Antibody variants against a DUF1840 domain-containing protein

The surface covered by this antibody Fv was a mostly helical face of a DUF1840 domain-containing protein from Burkholderiales. One long helical stretch, mixing aliphatic, polar and charged side chains, supplied most of the site, with other helical residues and a loop at the margins.

Target sequence: MLYKFKSKATGDLIMLEPQGRQILQIMGKEPSAKGIVLASEMPQAIKALQEAVVREEAELEAAQQATQDQAAQETAHKSSAHHISLRQRVVPFIDMLQRAHAENVDVVWGV

Starting Fv: VH: QVQLVQSGAEVKKPGASVKVSCKASGYTFTRYDYNWVRQAPGQGLEWMGWILVLVGFTDYAQKVQGRVTMTADTSTSTAYMDLRSLRSDDTAVYYCARERLKEDPEDEEVWGQGTTVTVSS VL: DIVMTQTPLSLSVTPGQPASISCKSSQSLVNDNGKTELYWYLQKPGQPPQLLIYEASNRASGVPDRFSGSGSGTDFTLKISRVEAEDVGIYYCMQTLQDPYTFGQGTKVEIK

Modelled complex:
């Protein structure tokens, strides 16, 4: 299952269903088969996505500080290295929203 | 001590520009977003815009669109508001404000002390 | 833009008596997550605004419990159960549902 996000301002953005679902939930959108982010909603959507990235990175930093043992720190770093960060998953979508907002056009999916 | 300290008062002529600084201390600057709000003498509060420091995204009130630029310098933990083509009705106290984190009920919204900008001929 | 309308614009209160301020928005302030994007501020003379209430009903840290916020949708109320001398200033409601953020006109609260 794939989400395909479209805007007149950019090329299409394709992501796997789990990634697309997470992006939609962070923005407060129903993770449905189709929908829209209006140009007027994009500043707050971008803000929600940035806040989620900040929150995840703060949680990772806190987890690393809580494990002061060197062996535990190495295990935490290896687990973190195998996990694609939320920032890496969100950056292309924020870029799409920024460009769409600048051109006053919507982002849609499932259409 | 968590605080925002703004640059000092400015007197400008119409057509000039002003750049107000807002220096953060006592916390991690990049974890917060910043709003700019102004207040003309004897008037209410007017939102000017905000900046998302992490991604560098800004949104501005239509009234100042095209004349304002909001930036952040993460190396100095300082937010800036640059207002160009000043007019007499830009005379106001300009505030920066750190937005609270939504998930933390104990987190505080923090305001700078304000910067008075006077535009007169 | 979302228009925020406060009533009354001025309020004179005997110390120890309650006060109530109304704020009405031109559209619902409930976001897609069910949170209400309504904030209350107090600006004391010569000071920057300070946050009193966030998300319509939650007191900010350090705010006395004589302040309470209520309402949903488009109608909101700030109540002060017993007004004290330190509560003098101008009260603002503000919405953050969409840009531009907008404030009400302000309500000046004075002691008789």
């Amino acid at each position: 299952m794939l989400y395909k996000f479209k805007s007149k301002a950019t090329g299409d953005l394709i992501m796997l269903e789990p990634q697309g679902r997470q992006i939609l939930q962070i923005m407060g959108k129903e993770p449905s088969a189709k929908g829209i982010v209006l140009a007027s909603e994009m500043p707050q959507a971008i803000k929600a996505l940035q806040e989620a990235v900040v929150r995840e990175e703060a949680e990772l930093e806190a987890a690393q500080q809580a494990t002061q043992d060197q062996a535990a720190q190495e295990t935490a770093h290896k687990s973190s290295a195998h996990h694609i960060s939320l920032r890496q998953r969100v950056v292309p979508f924020i870029d799409m929203l920024q460009r769409a907002h600048a051109e006053n056009v919507d982002v849609v999916w499932g259409v | 001590q968590v605080q925002l300290v703004q640059s000092g008062a400015e007197v400008k002529k119409p057509g000039a520009s002003v750049k107000v600084s807002c220096k953060a201390s006592g916390y991690t600057f990049t974890r917060y977003d910043y709003n700019w709000v102004r207040q003309a003498p004897g008037q209410g509060l007017e939102w000017m815009g905000w900046i998302l420091v992490l991604v560098g995204f800004t949104d501005y009130a239509q009234k100042v669109q095209g004349r304002v630029t909001m930036t952040a310098d993460t190396s100095t933990s300082t937010a800036y508001m640059d207002l160009r083509s000043l007019r007499s009705d830009d005379t106001a106290v300009y505030y920066c404000a750190r937005e609270r984190l939504k998930e933390d009920p104990e987190d505080e919204e923090v305001w700078g002390q304000g910067t008075t900008v006077t535009v007169s001929s | 833009d979302i228009v925020m309308t406060q009533t009354p614009l001025s309020l004179s209160v005997t110390p120890g008596q309650p006060a109530s301020i109304s704020c009405k928005s031109s559209q619902s302030l409930v976001n897609d997550n069910g949170k209400t994007e309504l904030y209350w501020y107090l600006q004391k003379p010569g000071q920057p605004p300070q946050l009193l209430i966030y998300e319509a009903s939650n007191r900010a840290s350090g705010v006395p419990d004589r302040f309470s916020g209520s309402g949903s949708g488009t109608d909101f109320t700030l109540k002060i159960s017993r007004v004290e001398a330190e509560d003098v200033g101008i009260y603002y409601c503000m919405q953050t549902l969409q840009d531009p953020y907008t404030f009400g006109q302000g309500t000046k609260v004075e002691i008789k």

All structures were computer models, and every effect on binding was estimated from them rather than measured. Antibody residues are marked HC (heavy chain) or LC (light chain), and unmarked residues belong to the target. Numbering is sequential along each chain. Each variant was built on and compared with the best design so far, the incumbent.

1. HC L52→D replaced a CDR-H2 leucine that lay against I46, K47 and Q50. The variant was predicted to bind much more weakly and was dropped. Its placement was too uncertain to assign contacts, but burying a carboxylate among these side chains would probably cost both hydration and nonpolar packing.

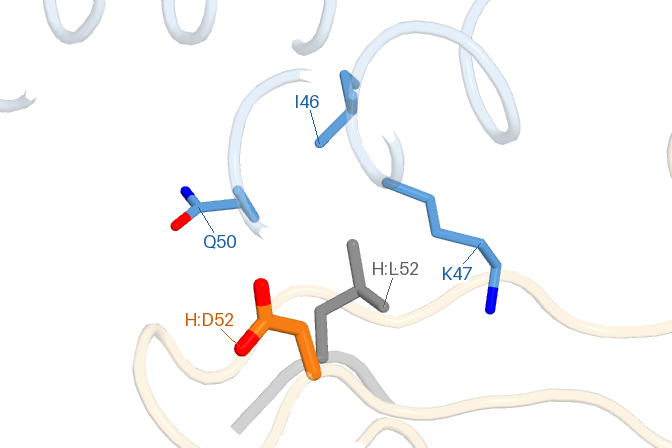
HC L52→D beside I46, K47 and Q50, with the old side chain gray, the new one orange and target residues blue. Here and below, any dashes link polar atoms that lie close in one sampled model; the description keeps to bonds found in a majority of the models.

2. HC E103→W removed a CDR-H3 glutamate that rested on R55 and formed a salt bridge with it. The mutation was expected to enhance affinity and was kept. Tryptophan touched both V54 and R55, while HC K102 came against E51. Covering the valine and the long arginine side chain was apparently worth more than the ion pair.

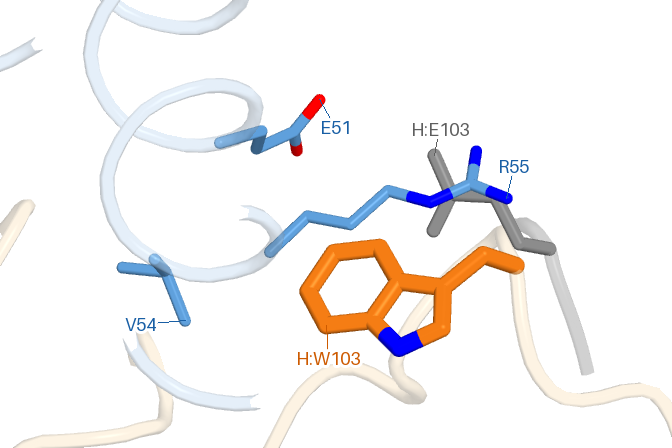
HC E103→W with target residues E51, V54 and R55.

3. HC W103→F put a smaller ring in place of the indole lying on V54 and R55. Predicted affinity was essentially unchanged, and tryptophan stayed. Phenylalanine reached the same residues, although HC K102 lost its packing and salt bridge with E51. Either aromatic ring seemed sufficient.

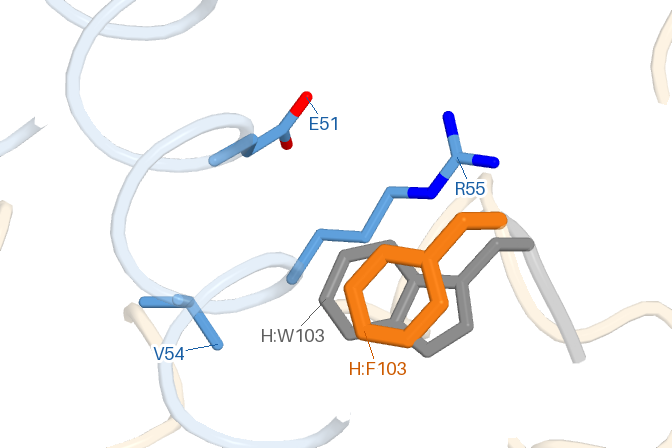
HC W103→F near E51, V54 and R55.

4. LC Y101→A truncated a CDR-L3 tyrosine hydrogen-bonded to Q44. It was expected neither to help nor to hurt, so the incumbent remained. Alanine made no lasting contact, but K47 gained a salt bridge with HC D33 and packing against HC W50, which may have offset the loss.

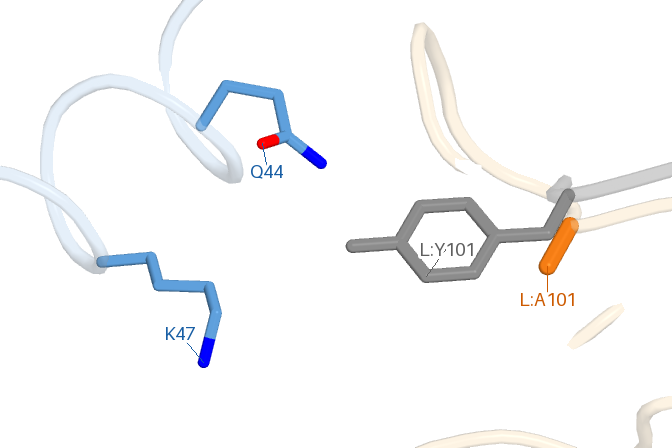
LC Y101→A with target residues Q44 and K47.

5. HC R31→V exchanged a CDR-H1 arginine that touched V54 and paired with E61. The variant was predicted to bind about as tightly and was not adopted. Valine retained only the V54 contact, suggesting that the salt bridge contributed little on balance.

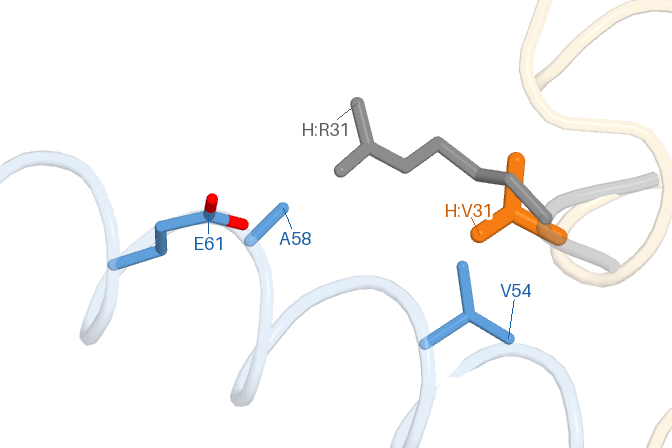
HC R31→V beside V54, A58 and E61.

6. HC D59→F + HC W103→L altered an aspartate resting on P43 and the tryptophan covering V54 and R55. The pair was expected to reduce affinity greatly and was discarded. Phenylalanine touched P43 and H101, and LC Y101 gained a hydrogen bond to K47, but leucine reached only R55 and HC K102 parted from E51. Lost aromatic coverage or an ill-fitting phenylalanine could have been responsible; neither mutation was tried alone.

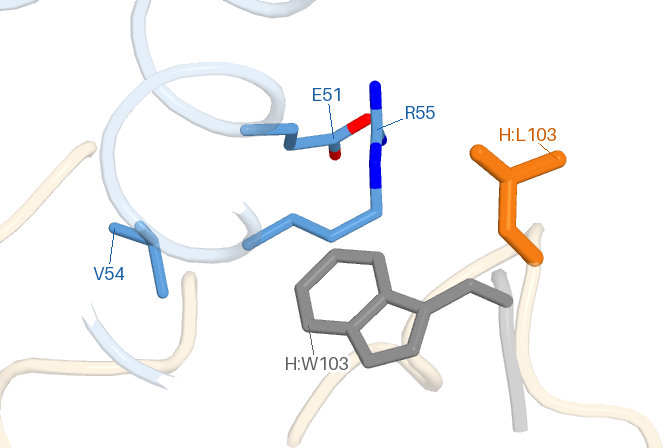
HC W103→L with target residues E51, V54 and R55.

7. HC L52→M + LC T96→S changed the leucine against I46 and K47 and a threonine that grazed Q44. The variant was predicted to bind more weakly and was set aside. Serine still grazed Q44, methionine added Q50 to the leucine's contacts, HC D33 paired with K47, and HC W103 reached A58. However, HC L54 and HC V55 lost their backbone hydrogen bonds to Q50, and HC L54 left V53. The longer methionine may have displaced CDR-H2, although its effect was not isolated.

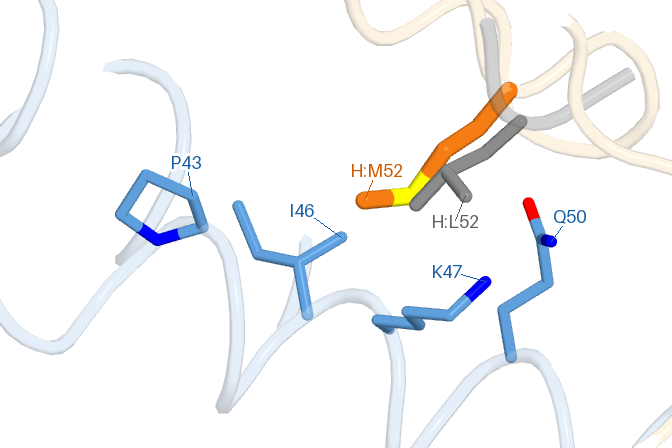
HC L52→M among P43, I46, K47 and Q50.

8. HC D33→A removed a CDR-H1 aspartate that hydrogen-bonded to Q50 and sat near the likewise negative E51. The mutation was expected to help, and the variant became the incumbent. Alanine had no persistent contact, but HC W50 and HC E99 settled against K47, and HC L101 against E51. Relief of charge repulsion, together with this packing, probably outweighed the losses, which included the HC K102 salt bridge to E51 and the HC L54 backbone bond to Q50 and contact with V53.

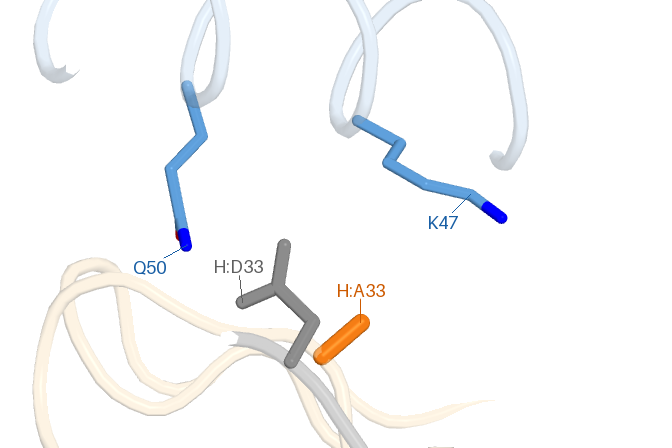
HC D33→A with target residues K47 and Q50.

9. HC W103→D put an acid in place of the tryptophan, which now lay on R55 and A58. It was expected to reduce affinity and was not kept. Aspartate found no stable partner despite the nearby R55, and HC R31 lost touch with A58. This patch again appeared to favor a broad ring over a complementary charge.

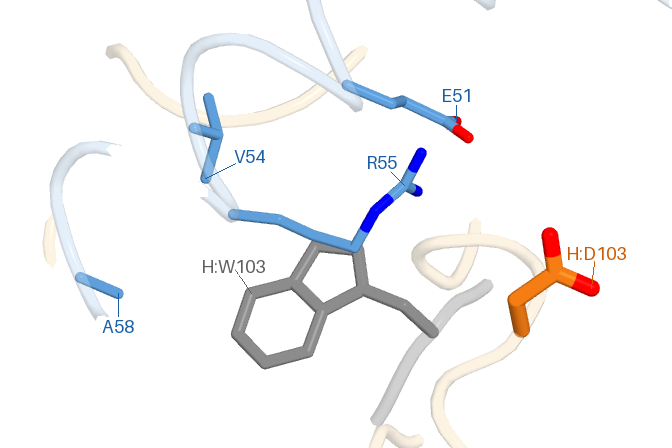
HC W103→D near E51, V54, R55 and A58.

10. HC F57→Y added a hydroxyl to the CDR-H2 ring nestled against P43, I46 and Q98. No appreciable change in affinity was predicted, and phenylalanine stayed. Tyrosine traded the P43 contact for a hydrogen bond to H101. Elsewhere, HC L54 regained V53, while HC L101 and HC K102 lost contacts with E51. These exchanges seemed to cancel.

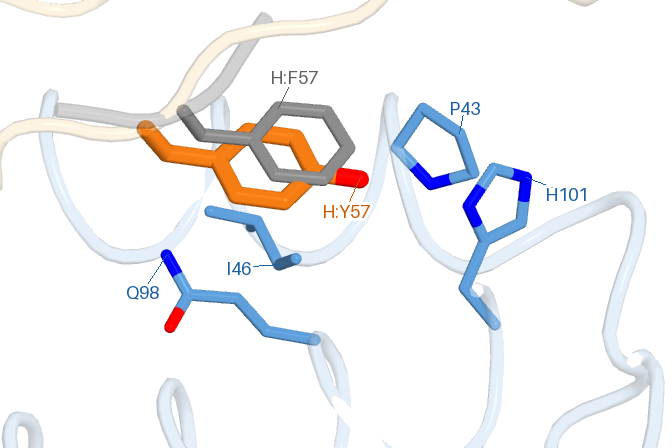
HC F57→Y among P43, I46, Q98 and H101.

11. LC D32→S + LC D99→T neutralized two aspartates. The first, in CDR-L1, touched G28 and paired with K29 but lay near E41; the second, in CDR-L3, touched P43 and hydrogen-bonded to Q44. The variant was predicted to bind more tightly and replaced the incumbent. Serine stayed against G28 and hydrogen-bonded to its backbone, while threonine kept P43. Backbone hydrogen bonds formed from LC T96 to Q44 and from HC L54 to Q50, although some heavy-chain packing on K47 and Q50 was lost. Less repulsion near E41 may have contributed, but the credit could not be divided between the mutations.

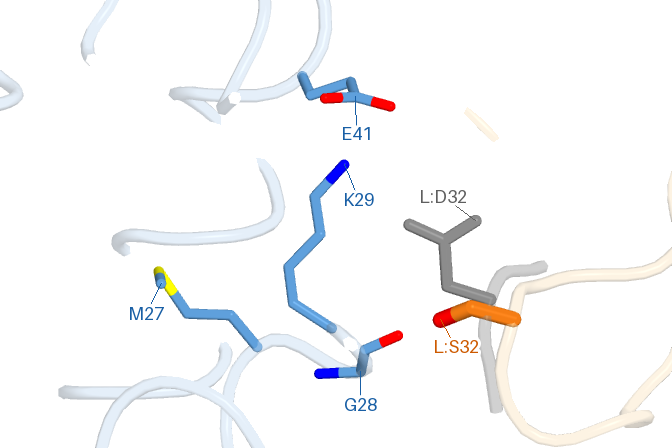
LC D32→S beside M27, G28, K29 and E41.

12. LC L97→S replaced a leucine that only brushed Q44. Affinity was expected to stay much the same, and the incumbent stood. Serine was equally marginal, suggesting that this side chain had little part in recognition.

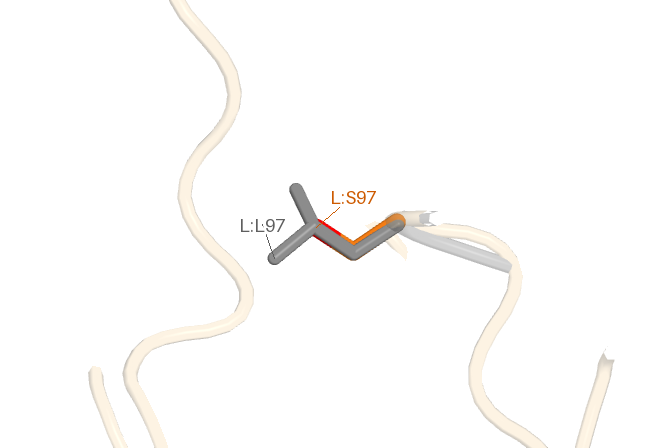
LC L97→S, with no target residue close enough to be drawn.

13. LC T96→H enlarged a residue whose backbone hydrogen-bonded to Q44. The variant was predicted to bind about equally well, and threonine was retained. Histidine preserved the bond, plausibly because a main-chain interaction can tolerate different side chains.

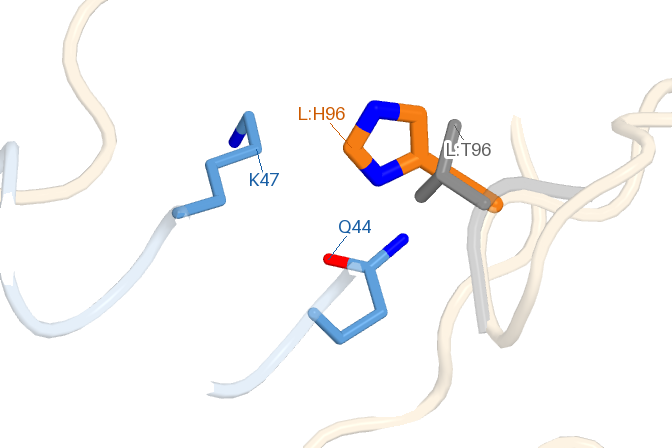
LC T96→H with target residues Q44 and K47.

14. HC E99→L removed a CDR-H3 glutamate that formed a salt bridge with K47 while lying close to E51. The mutation was expected to hurt and was rejected. Leucine did not engage the target consistently. Pairing with K47 apparently more than repaid any repulsion from E51.

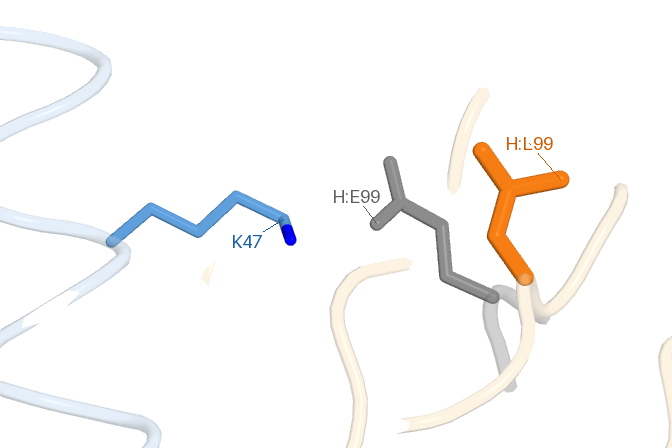
HC E99→L beside K47.

15. HC L54→I + HC F57→Y changed a leucine that touched Q50, V53 and R87 and bonded to Q50 through its backbone, along with the ring on P43, I46 and Q98. Far weaker binding was predicted, and the incumbent was retained. Isoleucine lost V53 and tyrosine lost P43. The backbone bonds from HC positions 54 and 55 to Q50 disappeared, as did the LC S32 bond to G28. Since the tyrosine alone had been neutral in an earlier incumbent, the β-branched isoleucine, or the combination, probably distorted the loop.

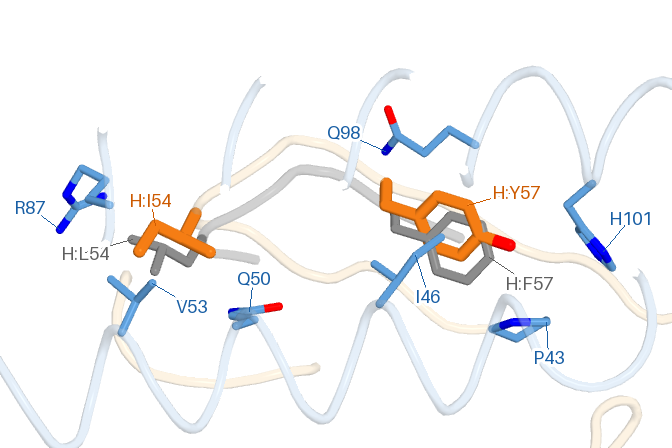
HC L54→I + HC F57→Y with P43, I46, Q50, V53, R87, Q98 and H101.

16. HC R31→L + LC T99→S replaced the arginine that touched V54 and A58 and paired with E61, and the threonine resting on P43. The pair was expected to reduce affinity and was not carried forward. Leucine held only V54, and serine had no lasting contact. HC V55 gained a backbone bond to Q98, but HC L54 lost its bond to Q50 and its contact with V53. The earlier tolerance of HC R31→V hinted that the threonine's methyl group mattered, though the leucine could not be excluded.

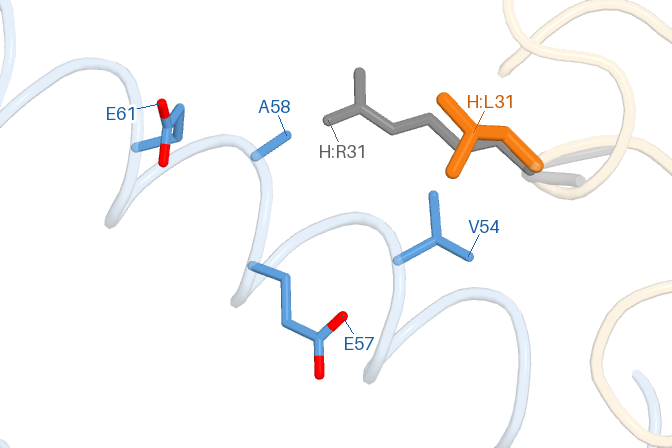
HC R31→L near V54, E57, A58 and E61.

The best design overall was variant 11, carrying HC D33→A + HC E103→W + LC D32→S + LC D99→T. It was predicted to bind far more tightly than the starting Fv, and its interface was modelled with confidence.

Final Fv: VH: QVQLVQSGAEVKKPGASVKVSCKASGYTFTRYAYNWVRQAPGQGLEWMGWILVLVGFTDYAQKVQGRVTMTADTSTSTAYMDLRSLRSDDTAVYYCARERLKWDPEDEEVWGQGTTVTVSS VL: DIVMTQTPLSLSVTPGQPASISCKSSQSLVNSNGKTELYWYLQKPGQPPQLLIYEASNRASGVPDRFSGSGSGTDFTLKISRVEAEDVGIYYCMQTLQTPYTFGQGTKVEIK

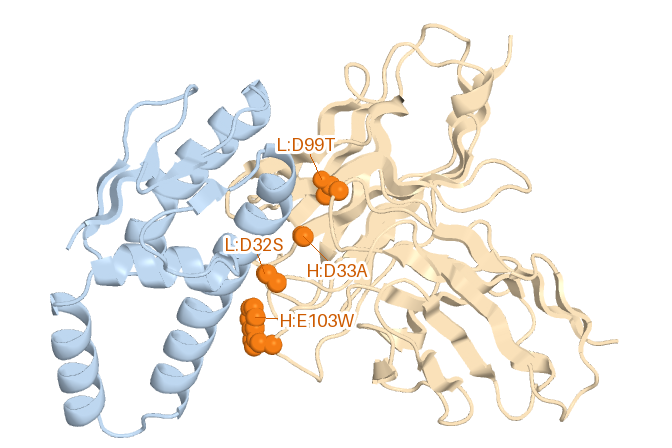
The final complex, with the target pale blue, the binder pale orange and side chains that differ from the start as orange spheres.

For this target, the predictions favored a nonpolar CDR-H2 fitted over P43, I46, K47, Q50 and V53. That meant leucines at HC 52 and HC 54 and an aromatic ring at HC 57, flanked by HC W50 and HC V55, with the loop backbone bonding to Q50. In CDR-H3 they favored tryptophan or phenylalanine at HC 103 against R55, and glutamate at HC 99 to pair with K47. Small neutral residues were preferred at HC 33, near E51, and jointly at LC 32 and LC 99, beside G28 and P43. HC 31, LC 96, LC 97 and LC 101 each tolerated a single mutation. The predictions argued against acids at HC 52 or HC 103, against removing the charged partner of K47, and against assuming that conservative exchanges in CDR-H2 would preserve its fit around Q50.